A minibinder against ribosomal protein L5

The binder covers a face of ribosomal protein L5 from Candidatus Micrarchaeum acidiphilum ARMAN-2 that is formed by several strands and their neighbouring loops. The strands present small and polar side chains among a few hydrophobic ones, and a long loop beside them is rich in lysine and arginine. The structures and all effects on binding described here come from computational prediction, and none has been measured.

The target sequence, which may be one domain of the protein, is: MAAKKDKQKNHMRDIRVDKLVLNIGTGSESQPQENAKRLLTLITGRKPADSIAKRRNPTFKISKGNKIGAFVTIRGSAADELFKKLAGAVDNKVKESSLTNNTLNFGIKEYIDISGIKYDPKIGMLGMNVNVAFRRRGGARVAIKKRANGRIKASHKIIGPKELEEMLKEKYNIQVGAVQ

The starting binder, 93 residues long, is: DEELSQEEMEELFEILAPKVPRPNPKYEFEFNLLLQYFGLSPDSPQARVMGYYLSQRGDRYNFLNEDGSPNYDDIMRFLDEFIRSVREYARSQ

Backbone model:
């Protein structure tokens, strides 16, 4: 009996959330910036970072040094838990165009769609961008251990959109696209 | 120097917006992200022309870093190159 062949997952192919970034662009006005940071803190319980314009653009009234957005980066099991919650805000449905290699990117138009988050008049109504990076379990660490006899090609670390779609459906019950 | 004034750029966007094709829905996420970072209303002439430019040139940019955070260098580079392309079009007319 081949007990080690009994449908155990290959750790190198087990796909996991590597990190999750919530970000909100605000333009150069200070009140939207403060509102965005308040919202990100409410959702994540973490201190947001500022997105700073490194160049001016007079046409869009951006001065160098302006805060033009805010973001929070989350890793580990907290990223996985939050990802499930945020996917629920879009009814576990994303477009094919939301998938690229190793990533899923989608927007939430109204933050009240997030489970457990109530409208706050001080914040107003805002949307946000959700950026999820995936990796294969045991990626770089497994590759280092196996250097003696062979190499894991860089292409083995890439998780294409089709493989991501399959994983999202099976692991997170997320449906991808409506158009073929 | 041939830079247009802020008012001249606004007028140019008003003229161009009805003439540009509908944007490619492939870039909907990036479009909405850029609307937020630039403080644009989605129904503005600037947004309409930007959406077309993004449809044509979006593959030249990575608006997100590999860690998922916004790539502000590419967001601002996009803006600079977008504005320059609109000025160049105005010169060709």
């Amino acid at each position: 009996m081949a007990a080690k062949k009994d449908k155990q997952k290959n750790h190198m192919r087990d796909i996991r959330v590597d990190k999750l970034v919530l970000n909100i662009g605000t333009g150069s006005e200070s009140q939207p910036q403060e509102n965005a940071k308040r919202l990100l803190t409410l959702i994540t319980g973490r201190k947001p970072a500022d997105s700073i314009a490194k160049r001016r653009n007079p046409t869009f009234k951006i001065s160098k040094g302006n805060k033009i957005g805010a973001f929070v980066t989350i890793r580990g099991s907290a990223a996985d838990e939050l990802f499930k919650k945020l996917a629920g805000a879009v009814d576990n449905k994303v477009k094919e165009s939301s998938l690229t290699n190793n990533t899923l990117n989608f927007g939430i138009k109204e933050y009240i769609d997030i489970s457990g988050i109530k409208y706050d008049p001080k914040i107003g109504m805002l949307g946000m961008n959700v950026n999820v990076a995936f990796r294969r379990r045991g990626g770089a660490r497994v590759a280092i251990k196996k250097r003696a006899n062979g190499r894991i090609k860089a292409s083995h670390k890439i998780i294409g959109p089709k493989e991501l779609e399959e994983m999202l459906k099976e692991k997170y019950n997320i449906q991808v696209g409506a158009v073929q | 120097d041939e830079e247009l004034s802020q008012e001249e750029m606004e007028e140019l966007f008003e003229i161009l917006a009805p003439k540009v094709p509908r944007p490619n829905p492939k870039y909907e996420f990036e479009f909405n992200l850029l609307l937020q970072y630039f403080g644009l209303s989605p129904d503005s002439p600037q947004a309409r022309v930007m959406g077309y430019y993004l449809s044509q040139r979006g593959d030249r940019y990575n608006f997100l870093n590999e860690d998922g955070s916004p790539n502000y260098d590419d967001i601002m580079r996009f803006l600079d190159e977008f504005i320059r392309s609109v000025r160049e079009y105005a010169r060709s007319q």

The binder meets the target mainly through its second helix, its fourth helix and the loop leading into the fourth. Each mutant is made from the best design so far, called the incumbent, and compared with it. The first incumbent is the starting binder.

The sequence containing Y37L is predicted to bind the target more loosely. In the binder's second helix, Y37 hydrogen-bonds to target N23 and lies against target G25 and I68. With leucine, the complex has no reliably modelled arrangement, so there are no new contacts to examine. Leucine lacks both the hydroxyl and the broad ring, and either may matter in this starting background.

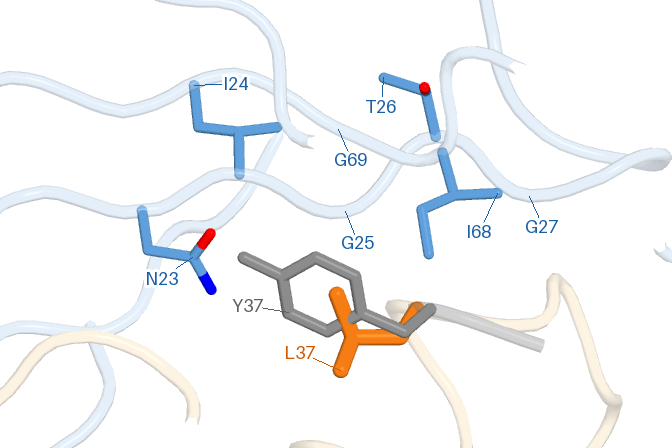
Binder swap Y37L near target N23, G25 and I68, with the old side chain in gray, the new one in orange and target residues in blue. Throughout, dashed lines are the polar contacts of just the one model drawn; the discussion ignores those that don't recur across predictions.

The Q46M variant is expected to bind less tightly than the incumbent. Q46, in the binder's third helix, rests against target F60. Methionine would seem a reasonable neighbour for a phenyl ring, yet this mutant cannot be placed on the target with confidence either. The old contact does not explain why.

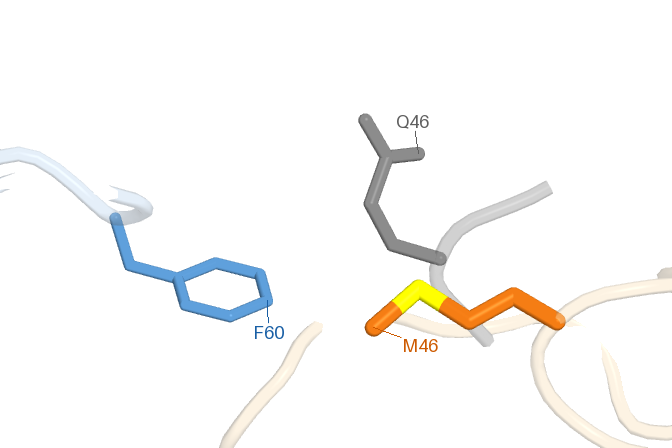
Binder swap Q46M beside target F60.

Compared with the incumbent, Y72M is predicted to be far better. Y72, in the binder's fourth helix, hydrogen-bonds to target S51 and presses against it. Methionine gives up the bond, keeps the packing and also reaches target I68. Meanwhile, binder Y37 gains packing and a hydrogen bond with target S51, and a backbone hydrogen bond with target G27. One inference is that the rigid ring at 72 crowds this spot and a nonaromatic side chain lets the surfaces settle together. The Y72M design becomes the incumbent.

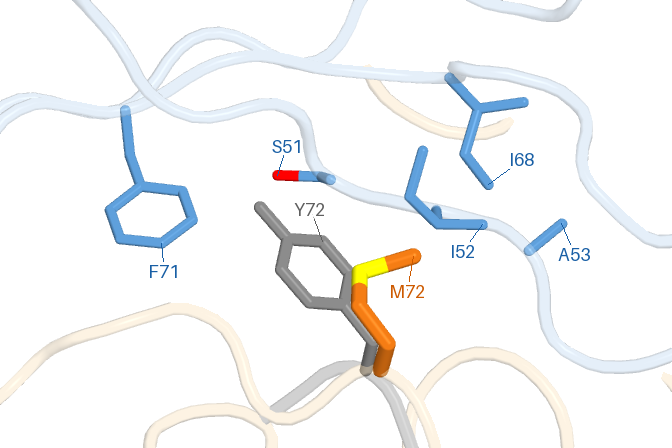
Binder swap Y72M among target S51, I52, A53, I68 and F71.

The sequence containing R77S is computed to bind with about the same tightness. R77, in the binder's fourth helix, only grazes target R55, whereas serine hydrogen-bonds to it. The backbone of binder M76 also gains a bond to that arginine, and binder F82 meets target F60. These additions bring no clear advantage, and the incumbent stays.

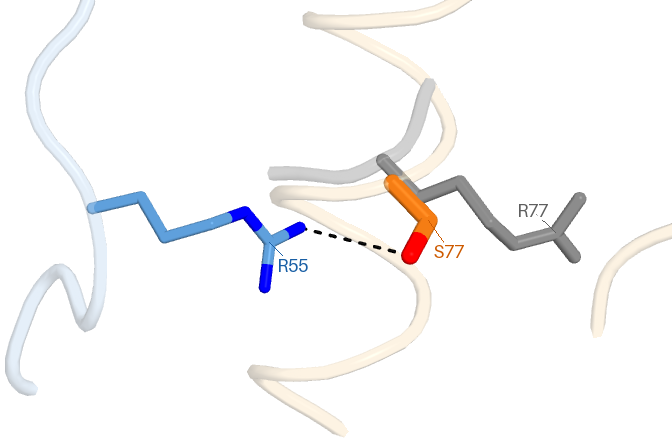
Binder swap R77S beside target R55.

The M72V variant is predicted to bind about as tightly as the incumbent. Valine still touches target S51 but falls short of target I68, and binder Y37 loses its recently gained contacts with target S51 and G27. Binder M76 and F82 pick up packing on target I62 and F60, respectively. Since valine does as well as methionine, the earlier gain probably owes more to removing tyrosine than to any contact peculiar to methionine. M72 is retained.

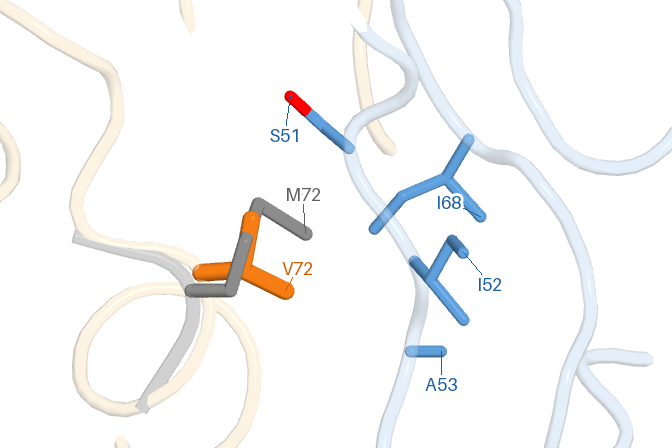
Binder swap M72V near target S51, I52, A53 and I68.

Against the incumbent, the combination of E28Q, Q36S and S69W is modelled as worse. In the binder's second helix, Q28 loses the salt bridge that glutamate makes with target K95. S36 keeps its packing on target G25 and its backbone bond to G27, but loses glutamine's hydrogen bonds to target G25, T26, G127 and N129. In the binder's loop, W69 keeps serine's contact with target F71, adds V21 and hydrogen-bonds to T73. Nearby, binder D67 trades packing on target K19 for polar bonds, while binder I83 leaves target F60. Losing the Q36 network is a plausible cause, but the swaps are not separated here.

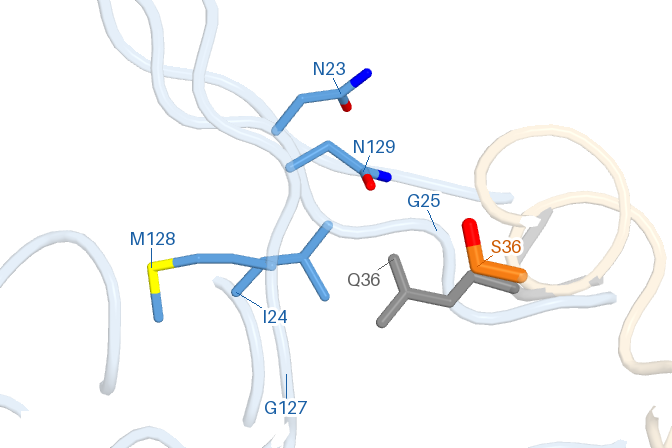
Binder swap Q36S near target G25, G127 and N129.

The sequence containing L79V is expected to bind with essentially unchanged tightness. Both side chains, in the binder's fourth helix, lie against target N57 and F60. With valine, binder F38 reaches target I62, binder F82 reaches target F60, and the backbone of binder M76 bonds to target R55. The neighbours may be making up for the smaller side chain. L79 stays.

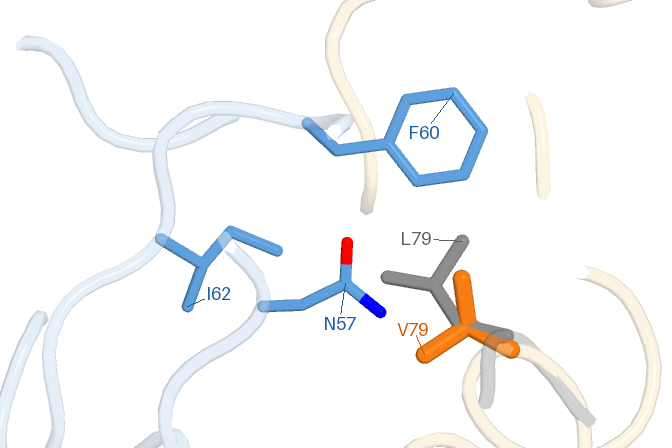
Binder swap L79V near target N57, F60 and I62.

The complex with the Q6E variant is predicted to be about as tight as the incumbent's. Q6, in the binder's first helix, hydrogen-bonds to the backbone of target P58 and leans on target K61. Glutamate cannot donate such a bond and only brushes both residues. The original contacts seem to contribute little, and the swap is not kept.

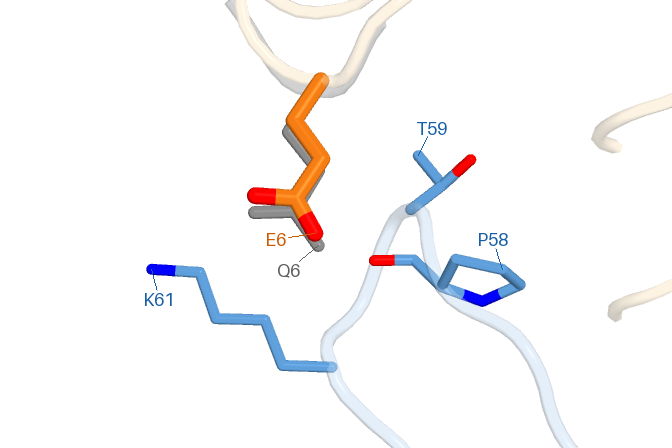
Binder swap Q6E near target P58, T59 and K61.

Set against the incumbent, R77Y is computed to be equivalent. Tyrosine, like the binder's original arginine, makes only glancing contact with target R55. Together with the serine mutant, this suggests that binder position 77 lies at the rim, where size and charge matter little.

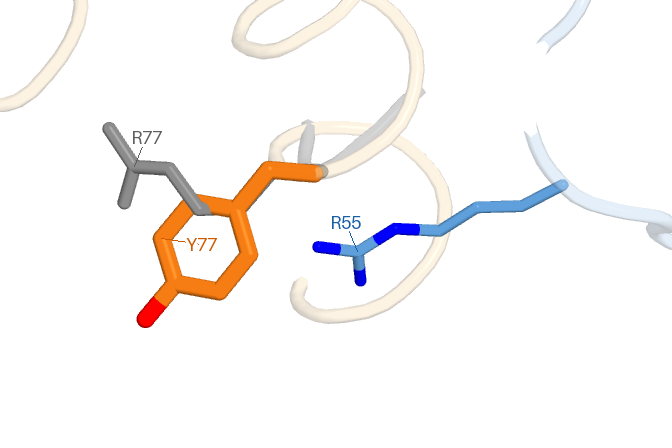
Binder swap R77Y beside target R55.

The sequence containing E28Y is predicted to hold the target about as tightly as before. The salt bridge from binder E28 to target K95 disappears, and tyrosine hardly reaches the lysine. Exposed charge pairs often add little because water competes for both partners, which may be the case here. E28 stays, although its salt bridge looks dispensable.

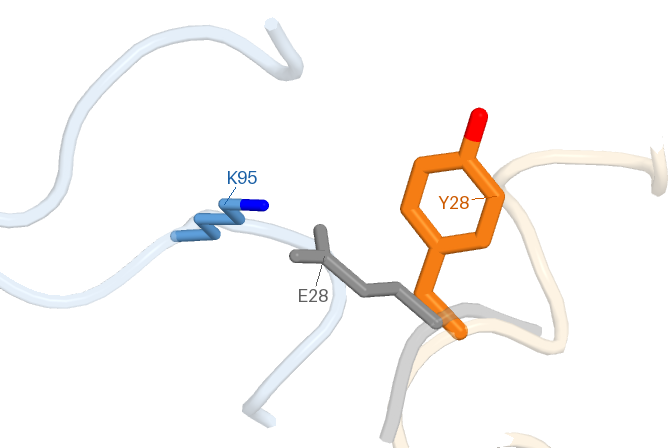
Binder swap E28Y beside target K95.

The variant with Y37I, G68V and R87H is expected to bind about as tightly as the incumbent. Binder I37 keeps packing on target G25 and I68 and the backbone bond to G27, but loses tyrosine's contacts with target N23, S51 and G69. In the binder's loop, G68 scarcely meets target V21 and N131, whereas valine packs against both and against A133. In the fourth helix, H87 gives up arginine's faint contact with target T59, and elsewhere binder E28 gains packing on target K95. Tyrosine at 37 is therefore not always required. The contrast with Y37L could reflect isoleucine's shape, the M72 background or compensation by V68. None of these swaps is carried forward.

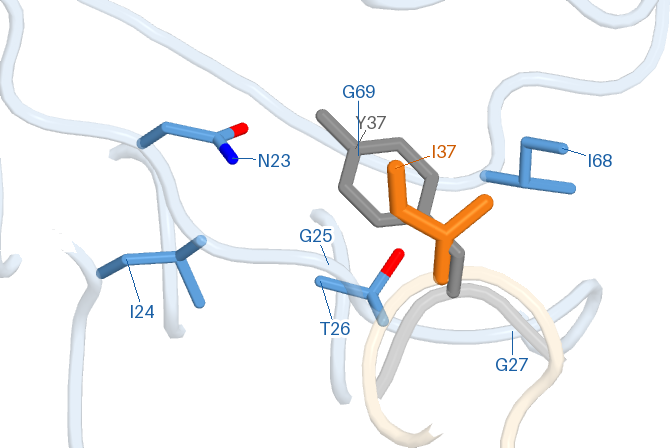
Binder swap Y37I near target N23, G25, G27 and I68.

Relative to the incumbent, R60N is modelled as equivalent. Neither arginine nor asparagine at this position in the binder's third helix has a lasting contact with the target, which fits the lack of effect.

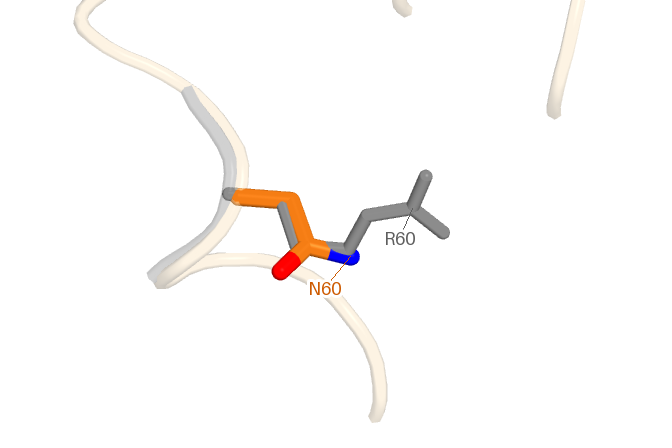
Binder swap R60N, with no target residue close enough to be drawn.

The sequence containing E28K, P70K and D80E is predicted to bind far more loosely. In the incumbent, binder E28 pairs with target K95, binder P70 sits against target N23 and F71, and binder D80 forms a salt bridge with target R55 and a hydrogen bond with N57. The mutant yields no trustworthy placement on the target. Lysine at 28 could repel target K95, and lysine at 70 replaces a compact, loop-stiffening residue with a long charged one. Either could contribute, but the loss cannot be assigned to one swap.

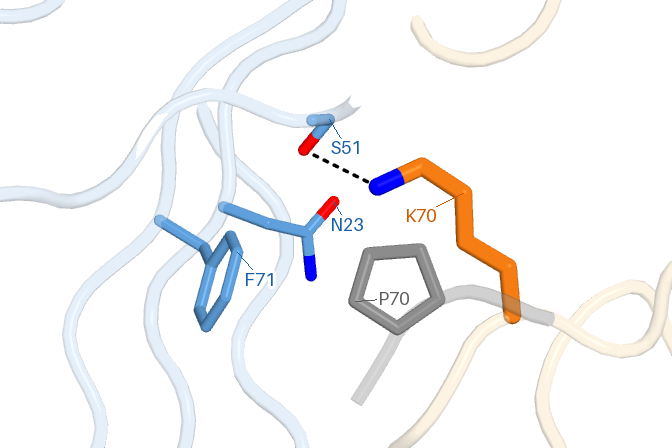
Binder swap P70K near target N23, S51 and F71.

The E66L variant is computed to bind about as tightly as the incumbent. E66, in the binder's loop, has no persistent partner on the target, and leucine only skims target A133. It probably buries too little surface to matter, and E66 stays.

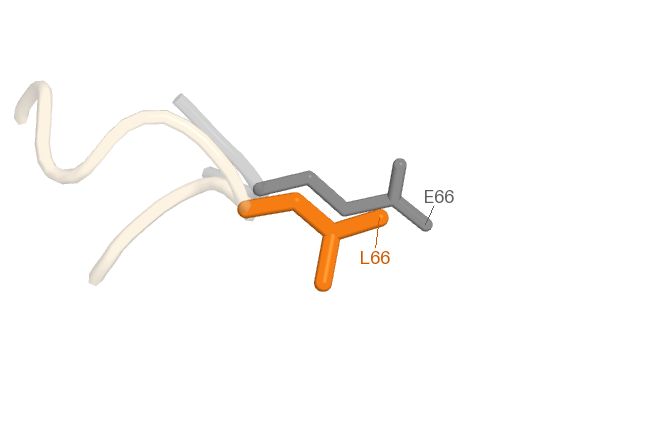
Binder swap E66L, with no target residue near enough to appear.

Compared with the incumbent, the combination of E10Q, L33M and S69T is predicted to be better. Binder position 10, in the first helix, stays clear of the target with either residue. M33, in the second helix, lies against target N129 just as leucine does. T69 keeps serine's contact with target F71 and adds V21, while binder Q36 loses its bond to the backbone of target G127. Threonine's extra methyl group may suit the hydrophobic patch, but no mutant isolates it, and W69 also reaches V21 in a combination that fares worse. All three swaps pass into the new incumbent.

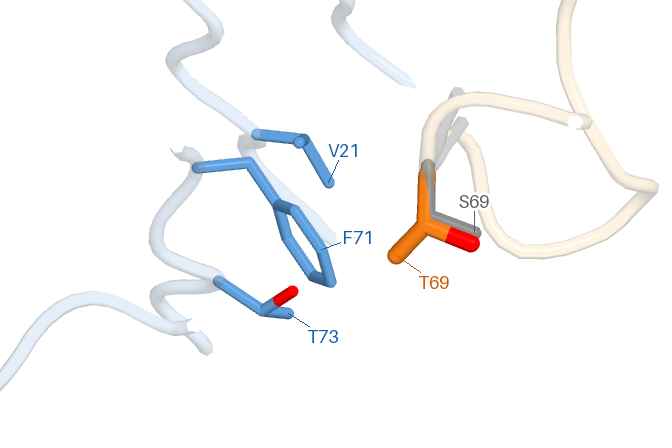
Binder swap S69T near target V21, F71 and T73.

The sequence containing D80E is expected to bind with about the same tightness. The longer acid in the binder's fourth helix keeps the salt bridge to target R55 and loses the hydrogen bond to target N57, so that bond appears optional. This also makes D80E a less likely cause of the earlier large loss, although the background differs. D80 is retained.

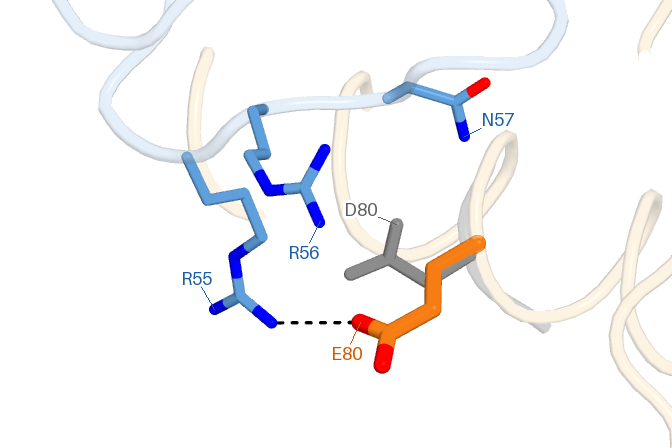
Binder swap D80E near target R55, R56 and N57.

The L64F variant is predicted to bind about as tightly as the incumbent. Leucine and phenylalanine in the binder's loop both rest on target N131, and the mutant restores the bond from binder Q36 to the backbone of target G127. The larger ring finds no additional partner, and the swap is not kept.

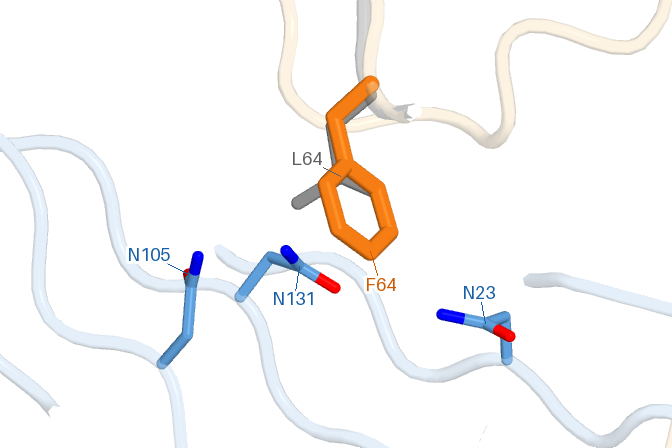
Binder swap L64F near target N23, N105 and N131.

The best design overall carries Y72M together with E10Q, L33M and S69T. It is predicted to be far better than the start, with a confidently modelled interface.

Its sequence is: DEELSQEEMQELFEILAPKVPRPNPKYEFEFNMLLQYFGLSPDSPQARVMGYYLSQRGDRYNFLNEDGTPNMDDIMRFLDEFIRSVREYARSQ

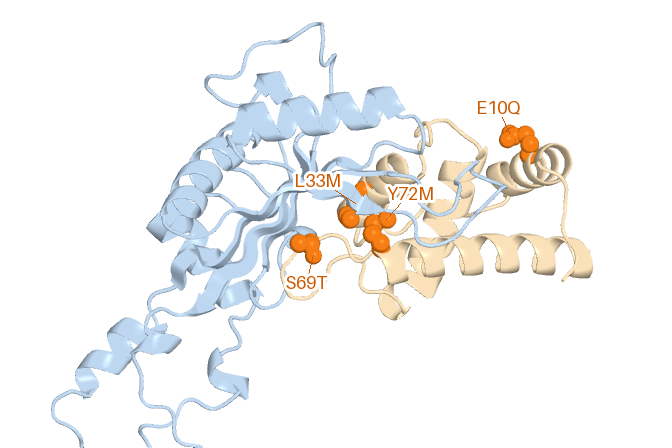
The whole final complex, with the target in pale blue, the binder in pale orange and the side chains that differ from the start as orange spheres.

The predictions favor a binder that fits closely against the target's strands. The clearest preference is at binder position 72, next to target S51 and I68, where methionine or valine does much better than tyrosine. Binder Q36 and Y37 supply hydrogen bonds and packing around target G25 and are best kept, although isoleucine at 37 is tolerated in one combination. In the favored design, binder F29 and M33 cover target N129, T69 covers target V21 and F71, and P70 meets target N23 and F71.

Along the target's long loop, the predictions favor keeping binder Q46 and the hydrophobic F38, L40, L79, F82 and I83 around target F60, though only 46 and 79 are varied and valine also serves at 79. Either acid at binder position 80 pairs with target R55, and binder D73, which is never varied, pairs with target K54. Binder positions 6, 28, 60, 64, 66 and 77 accept the single swaps tried without predicted gain. The changes to avoid are a return to tyrosine at 72, Y37L and Q46M as tried in the starting binder, and the combinations E28Q with Q36S and S69W, and E28K with P70K and D80E.